# Nanobody mutations against a LacI family regulator

The target is a LacI family DNA-binding transcriptional regulator from an unclassified Microbacterium.

Target sequence, possibly a single domain: MSGERAPTIEDVATAAHVSRSTVSRVINHDPRVSFAVWEAVTRAIQELAYIPDPSAQALARRRGAAPGAEPDAGPV

Starting nanobody, numbered sequentially along the chain: QVQLQESGGGLVQAGGSLRLSCAASGRTSSILSIAWFRQTPGKEREFVAAITWANGITLYADSVKGRLTISRGNAKNTVSLQMNVLKPDDTAVYYCAALLLGSPPGFHYWGQGTQVTVSS

Modelled complex:
Amino acid sequence: MSGERAPTIEDVATAAHVSRSTVSRVINHDPRVSFAVWEAVTRAIQELAYIPDPSAQALARRRGAAPGAEPDAGPV
Amino acid sequence: QVQLQESGGGLVQAGGSLRLSCAASGRTSSILSIAWFRQTPGKEREFVAAITWANGITLYADSVKGRLTISRGNAKNTVSLQMNVLKPDDTAVYYCAALLLGSPPGFHYWGQGTQVTVSS
Repeated sequence: MSGERAPTIEDVATAAHVSRSTVSRVINHDPRVSFAVWEAVTRAIQELAYIPDPSAQALARRRGAAPGAEPDAGPV
Repeated sequence: QVQLQESGGGLVQAGGSLRLSCAASGRTSSILSIAWFRQTPGKEREFVAAITWANGITLYADSVKGRLTISRGNAKNTVSLQMNVLKPDDTAVYYCAALLLGSPPGFHYWGQGTQVTVSS
């Protein structure tokens, strides 16, 4: 580890001015989240480079954070 | 700056399906998210669905839950809106809009709109 602290869900919550549980709802695609809250949280996620899935974070480190496959538009 | 172009609108019978597409060009690396809105005459634009550009986090309006699906499109720099079990009440002009990282909150870049008409 480089010693640099990775962003946390609490950091996202603070940046978006919402609770940690609200951040979790957005990440888990909860349909009851308002657009304003969704916008604030997703902006904070991107600005902080927060990776919400530990498995995806581990994969991103392995690949040097390069984007993976194209969006899966095939199966219905 | 970013340009957006909608496609896929048209006339369809109730119960039918359409797939709308939003193609982005310009400074697409700045896109945080793409959203779809719709508008009928005499009403304000209504939020339909949104998806983040990088990681695919979605949000849907309650009015469309279970019938519409937003996703990144198969083509580069596109977002799709799959619309199933269409109802006459879905008749509207559908707009895609972009939220950019580093800009003020809200959507500042809009497409020209595509008409969806659902006949009974």

All structures and binding effects here are predictions from computer models, not measurements.

## I51L

If I51L were adopted, would it be worth keeping for binding purposes? Not especially; predicted binding barely changes. This CDR2 residue only grazes the target's W38 as either isoleucine or leucine, so reshaping it seems to matter little. The starting sequence remains the working design.

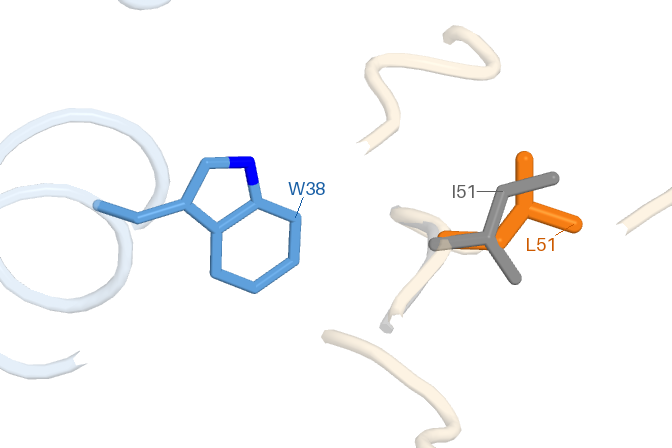
I51L beside the target's W38, with the old side chain gray, the new one orange and target residues blue. Here and below, any dashes link polar atoms that lie close in one sampled model; some don't hold up in repeat predictions, and the text doesn't count them.

## L101V

Should L101V be a priority when choosing which binders to make? There is no particular reason; predicted binding is about the same. In CDR3, leucine rests against the target's E47, while the shorter valine makes no consistent contact. That contact apparently contributes little, and L101 stays.

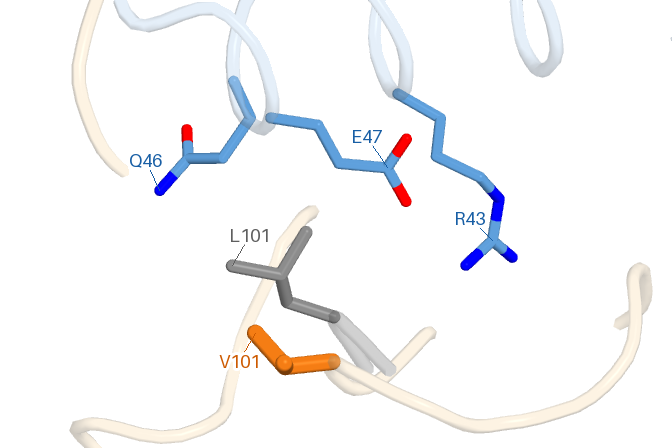
L101V with the target's R43, Q46 and E47.

## G102Q

Does G102Q damage the interface? No, binding is predicted to hold. Glycine and glutamine alike only brush the target's R43 from CDR3. The neighbouring L101 gains a backbone hydrogen bond to R43, but with no clear benefit, and the working design is unchanged.

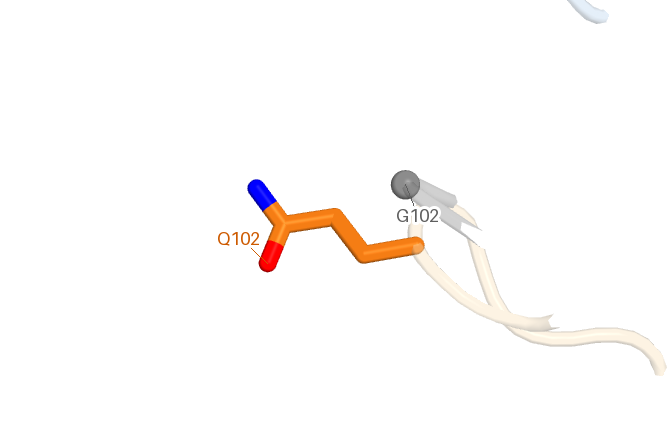
G102Q, with no target residue close enough to be drawn.

## I57P and G106A

What verdict would you give I57P with G106A? Unfavourable; predicted binding goes down. In the working design, CDR2's I57 lies against the target's V26, and CDR3's G106 hydrogen-bonds through its backbone to the target's E39. The variant cannot be placed reliably on the target. Both mutations restrict backbone flexibility, so either could be responsible, and neither is kept.

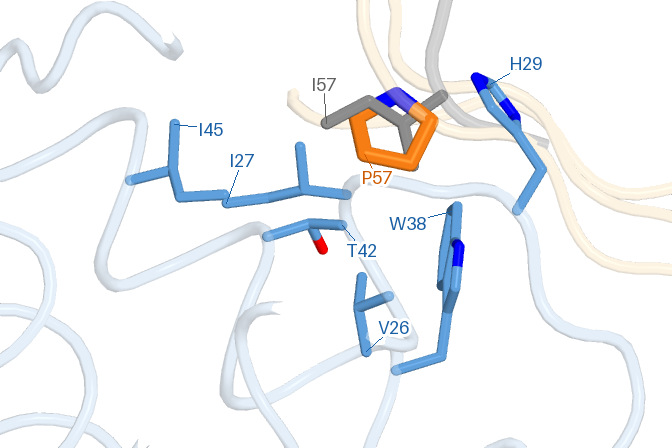
I57P with the target's V26, I27, H29, W38, T42 and I45.

## N55F and L99N

Is the variant with N55F and L99N a stronger or weaker binder than the working design? A stronger one, by prediction. In CDR2, N55 hardly reaches the target's I45, whereas phenylalanine settles against the target's loop residues I51 and P52, a nonpolar surface suited to a ring. In CDR3, L99 leans on the target's E39, whereas asparagine hydrogen-bonds to both E39 and R43. The binder's framework F37 also gains contact with the target's F35.

Either mutation could supply the gain, and both enter the working design.

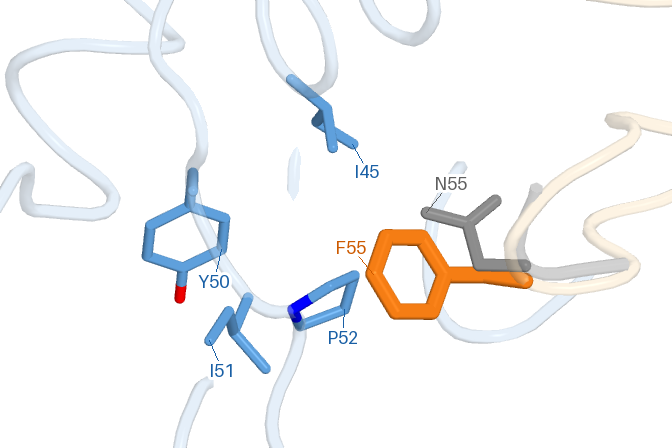
N55F with the target's I45, Y50, I51 and P52.

## I57S and S103T

Is I57S with S103T harmful or helpful? Very harmful, according to the prediction. The variant has no dependable modelled position on the target. Serine removes the hydrophobic bulk that I57 sets against the target's V26, while CDR3's S103 only skims the target's R43 to begin with. That makes I57S the likelier cause, though it is not isolated. Both are dropped.

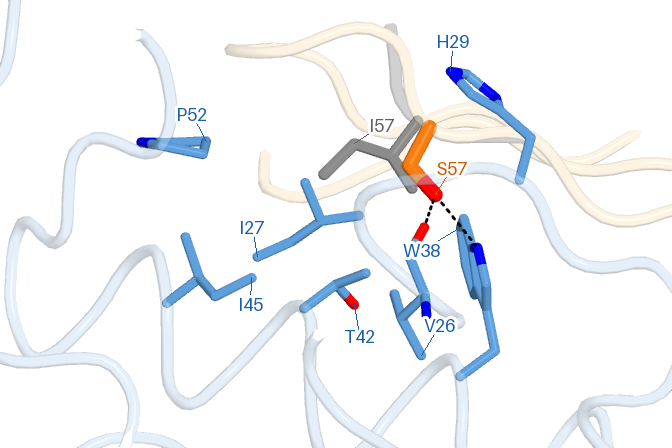
I57S with the target's V26, I27, H29, W38, T42, I45 and P52.

## S33V and T58D

Would S33V with T58D be worth keeping? No, predicted binding declines sharply. CDR1 position 33 touches the target's W38 as either serine or valine. In CDR2, aspartate retains T58's side-chain hydrogen bond to the target's H29 and its backbone bond to W38, but gives up the backbone bond and close packing with H29.

The binder's F37, L59 and N99 also lose their links to the target's F35, V33 and R43, respectively. The disturbance looks widespread and cannot be assigned to one mutation.

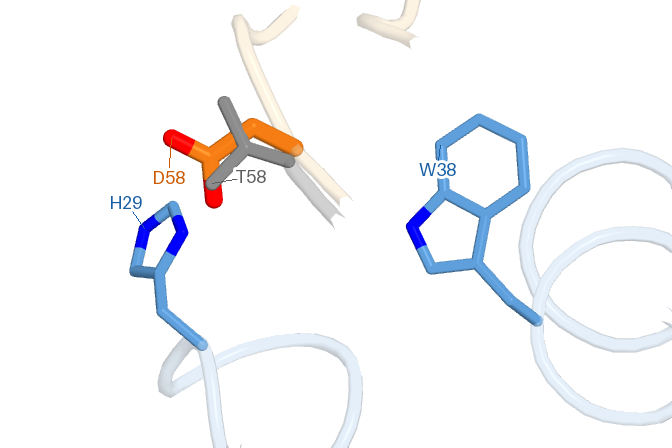
T58D with the target's H29 and W38.

## L59F

Should L59F be prioritized? No, set it aside; predicted binding falls steeply. CDR2's L59 nestles among the target's V33, F35 and W38, and with phenylalanine the model finds no convincing arrangement of the complex. Both residues are hydrophobic, so shape is the probable problem: a rigid ring may not fit where leucine does.

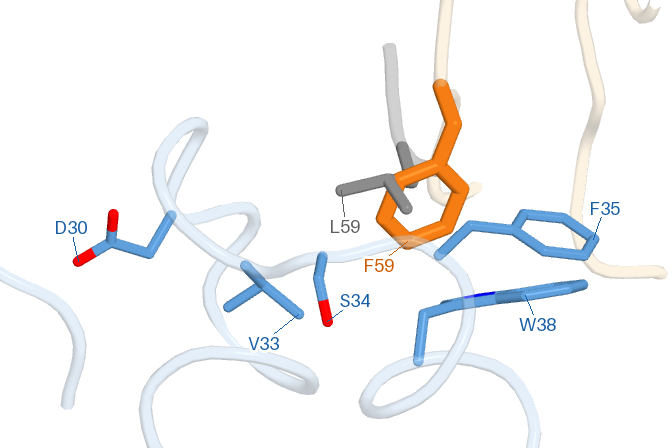
L59F with the target's D30, V33, S34, F35 and W38.

## I57Y and S103E

Does I57Y with S103E damage the interface? Yes, binding is predicted to suffer badly. Tyrosine trades I57's contact with the target's V26 for I27, H29, T42 and I45. Glutamate at binder position 103, like serine, stays at the fringe of the target's R43 despite its opposite charge.

The binder's P105 gains contact with R43, but T58 loses its backbone bond to H29 and framework K65 leaves the target's P31. The larger ring may displace CDR2, although S103E could also contribute. Neither is kept.

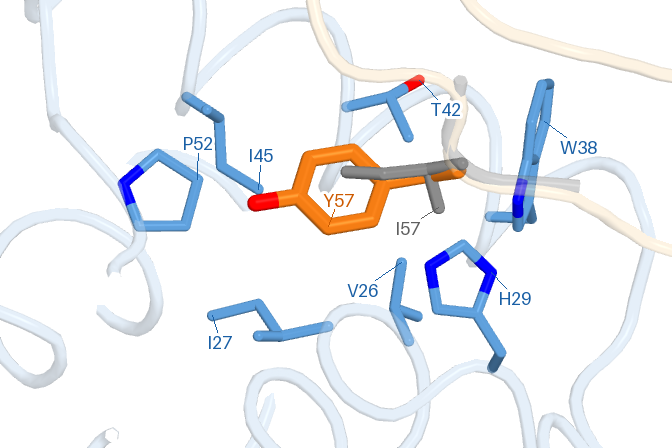
I57Y with the target's V26, I27, H29, W38, T42, I45 and P52.

## S33Q

What is the verdict on S33Q? Unfavourable; computed binding drops. Glutamine preserves serine's contact with the target's W38 and adds hydrogen bonds to the target's T42 and the backbone of E39. However, the binder's N99 loses its bond to the target's R43. The longer side chain may crowd this area at a cost the new bonds cannot repay, so S33 stays.

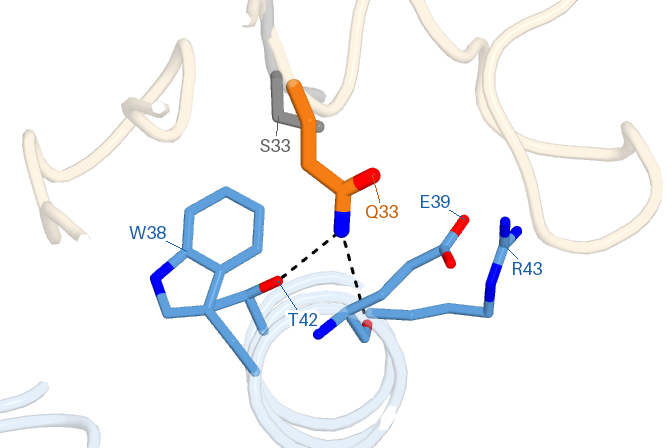
S33Q with the target's W38, E39, T42 and R43.

## W53M

Is the W53M variant stronger or weaker than the working design? It is predicted to bind more strongly. Neither tryptophan nor methionine at this CDR2 position touches the target consistently, though the binder's L32 gains contact with the target's T42. The contacts do not really explain the gain, which may be indirect. W53M joins the working design.

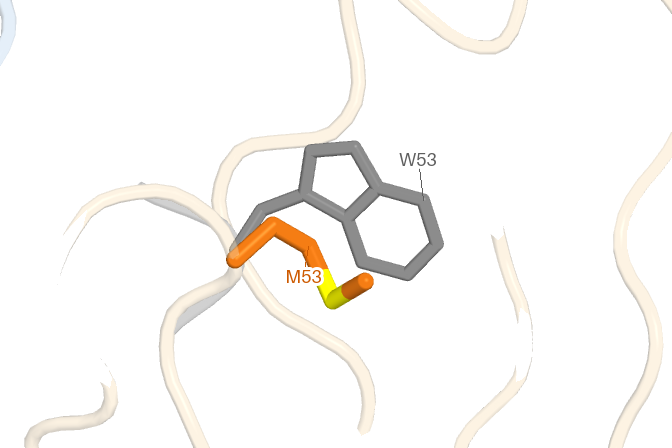
W53M, with the old binder laid onto the new pose and no target residue close enough to be drawn.

## I51R

Is I51R harmful or helpful? Neither, as modelled. Arginine, like isoleucine, sits at the edge of the target's W38. The binder's F107 gains contact with the target's E39, while L32 loses the target's T42, F55 loses I45, and T58 loses its backbone bond to W38. These shifts apparently balance out, and the working design keeps I51.

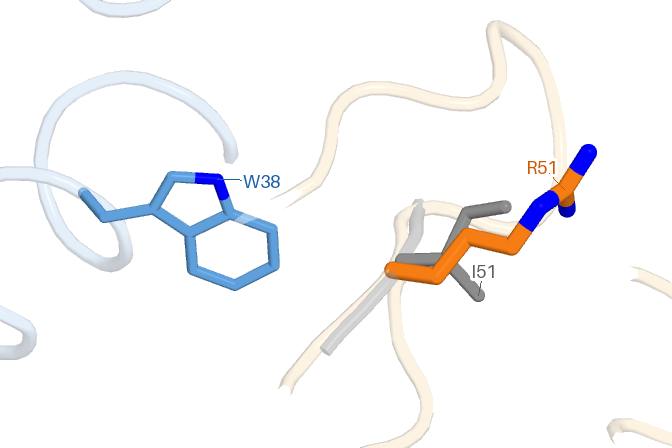
I51R with the target's W38.

## L59R and P105Y

Would L59R with P105Y be worth adopting? No, predicted binding declines. Arginine keeps L59's contacts with the target's F35 and W38 and adds S34, but swaps packing against V33 for a hydrogen bond to its backbone. In CDR3, tyrosine lies against the target's E39, A40 and R43, where proline makes only glancing contact.

Meanwhile, the binder's F37 loses the target's F35, and K65 loses a bond to the backbone of the target's P31. Putting a charge into a hydrophobic patch may be costly, but the two mutations are not separated.

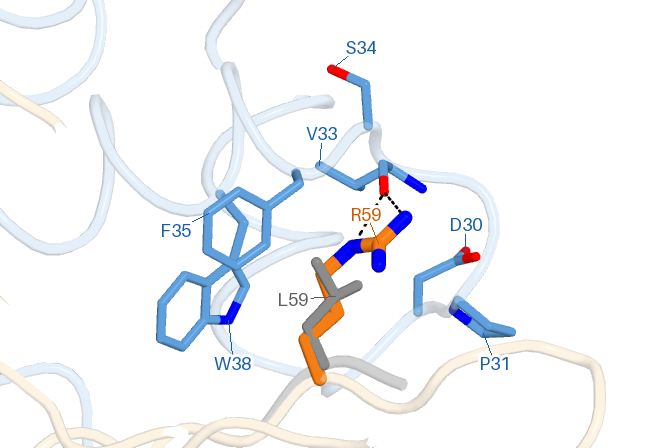
L59R with the target's D30, P31, V33, S34, F35 and W38.

## I51R and L101R

Does I51R with L101R deserve priority? Yes; predicted binding rises. The binder's R51 remains marginal to the target's W38. L101 rests on the target's Q46 in the working design, whereas arginine hydrogen-bonds to the Q46 backbone and lies against E47, whose negative charge suits it.

The binder's L32 and A54 gain backbone bonds to Q46, and T52 gains contact with it. Lost are L32's contact with the target's T42, T58's packing with H29 and K65's bond to P31. Since I51R alone is neutral, L101R probably drives the gain, though it may need its partner. Both are carried forward.

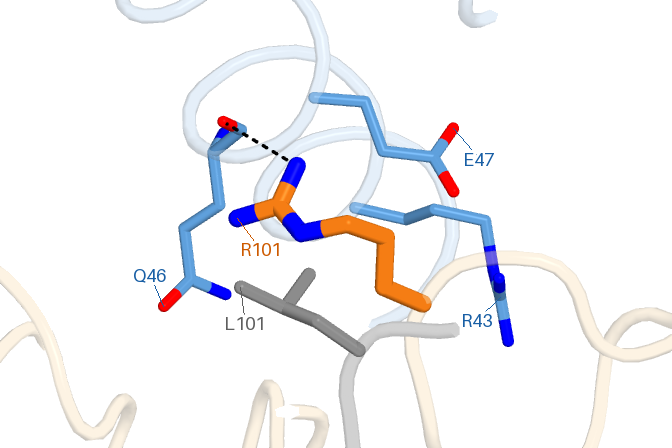
L101R with the target's R43, Q46 and E47.

## N99W and F107R

Does N99W with F107R hurt the interface? Yes, predicted binding suffers. N99 now only brushes the target's E39 and R43, and tryptophan spreads across F35, W38 and E39. But CDR3's F107 covers F35 and E39, and arginine there holds no lasting contact. The binder's H108 gains a hydrogen bond to E39. Losing the F107 ring or crowding in tryptophan could each explain the decline, and neither mutation is kept.

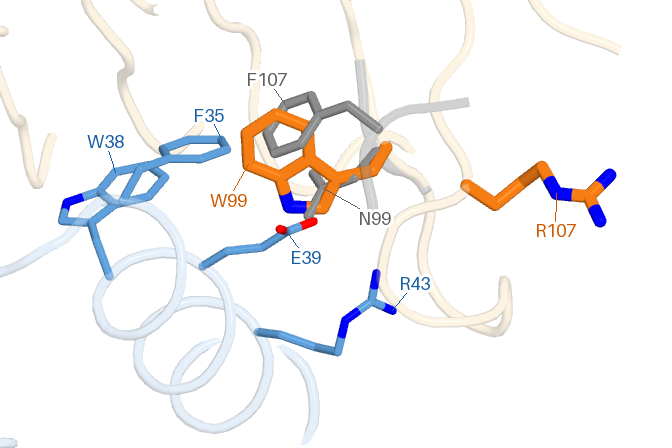
N99W and F107R with the target's F35, W38, E39 and R43.

## N99T

How would you judge N99T? Neutral; predicted binding is essentially flat. Threonine hydrogen-bonds to the target's R43, which asparagine only skirts. The binder's S103 also gains a bond to R43, and L32 meets the target's E47. Either small polar residue seems adequate, and N99 stays.

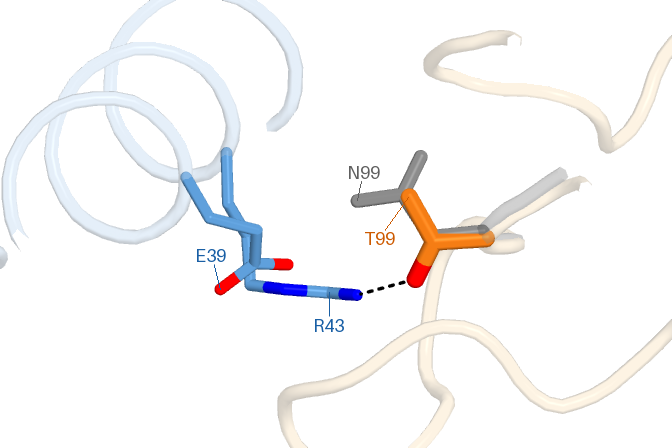
N99T with the target's E39 and R43.

## What this target wants from a binder

The best design carries I51R, W53M, N55F, L99N and L101R. It is predicted to bind far better than the start, and its modelled interface is confident.

Final sequence: QVQLQESGGGLVQAGGSLRLSCAASGRTSSILSIAWFRQTPGKEREFVAARTMAFGITLYADSVKGRLTISRGNAKNTVSLQMNVLKPDDTAVYYCAANLRGSPPGFHYWGQGTQVTVSS

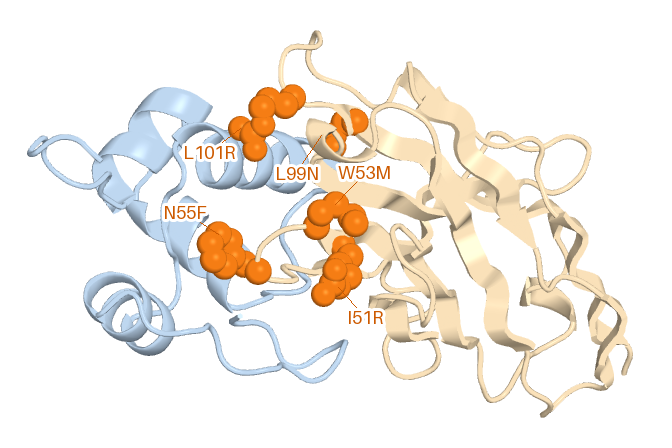
The final complex, with the target pale blue, the binder pale orange and side chains that differ from the start as orange spheres.

The predictions favor hydrophobic cover for the target's F35 and W38. The binder's F37, F47 and F107 meet F35, the small S33, A50 and T52 meet W38, and L59 spans both. Nearby, they favor keeping I57 against the target's V26 and T58 hydrogen-bonded to H29, and they are consistent with an aromatic F55 against the target's I45, I51 and P52.

Along the polar part of the target's helix, the favored design offers backbone hydrogen bonds: G106 to E39, L100 and S103 to R43, and L32 and A54 to Q46. Arginine suits binder position 101, beside the target's Q46 and E47, and a small polar residue serves at 99. Methionine is preferred to tryptophan at 53, while 51 and 102 tolerate the changes tried.

The predictions argue against phenylalanine at binder position 59 and glutamine at 33. Replacing I57, T58 or F107, or putting arginine at 59, also looks risky, though that evidence comes only from paired mutations. Extra contacts alone are a poor guide, since several variants gain them while losing established ones and are predicted to bind more weakly.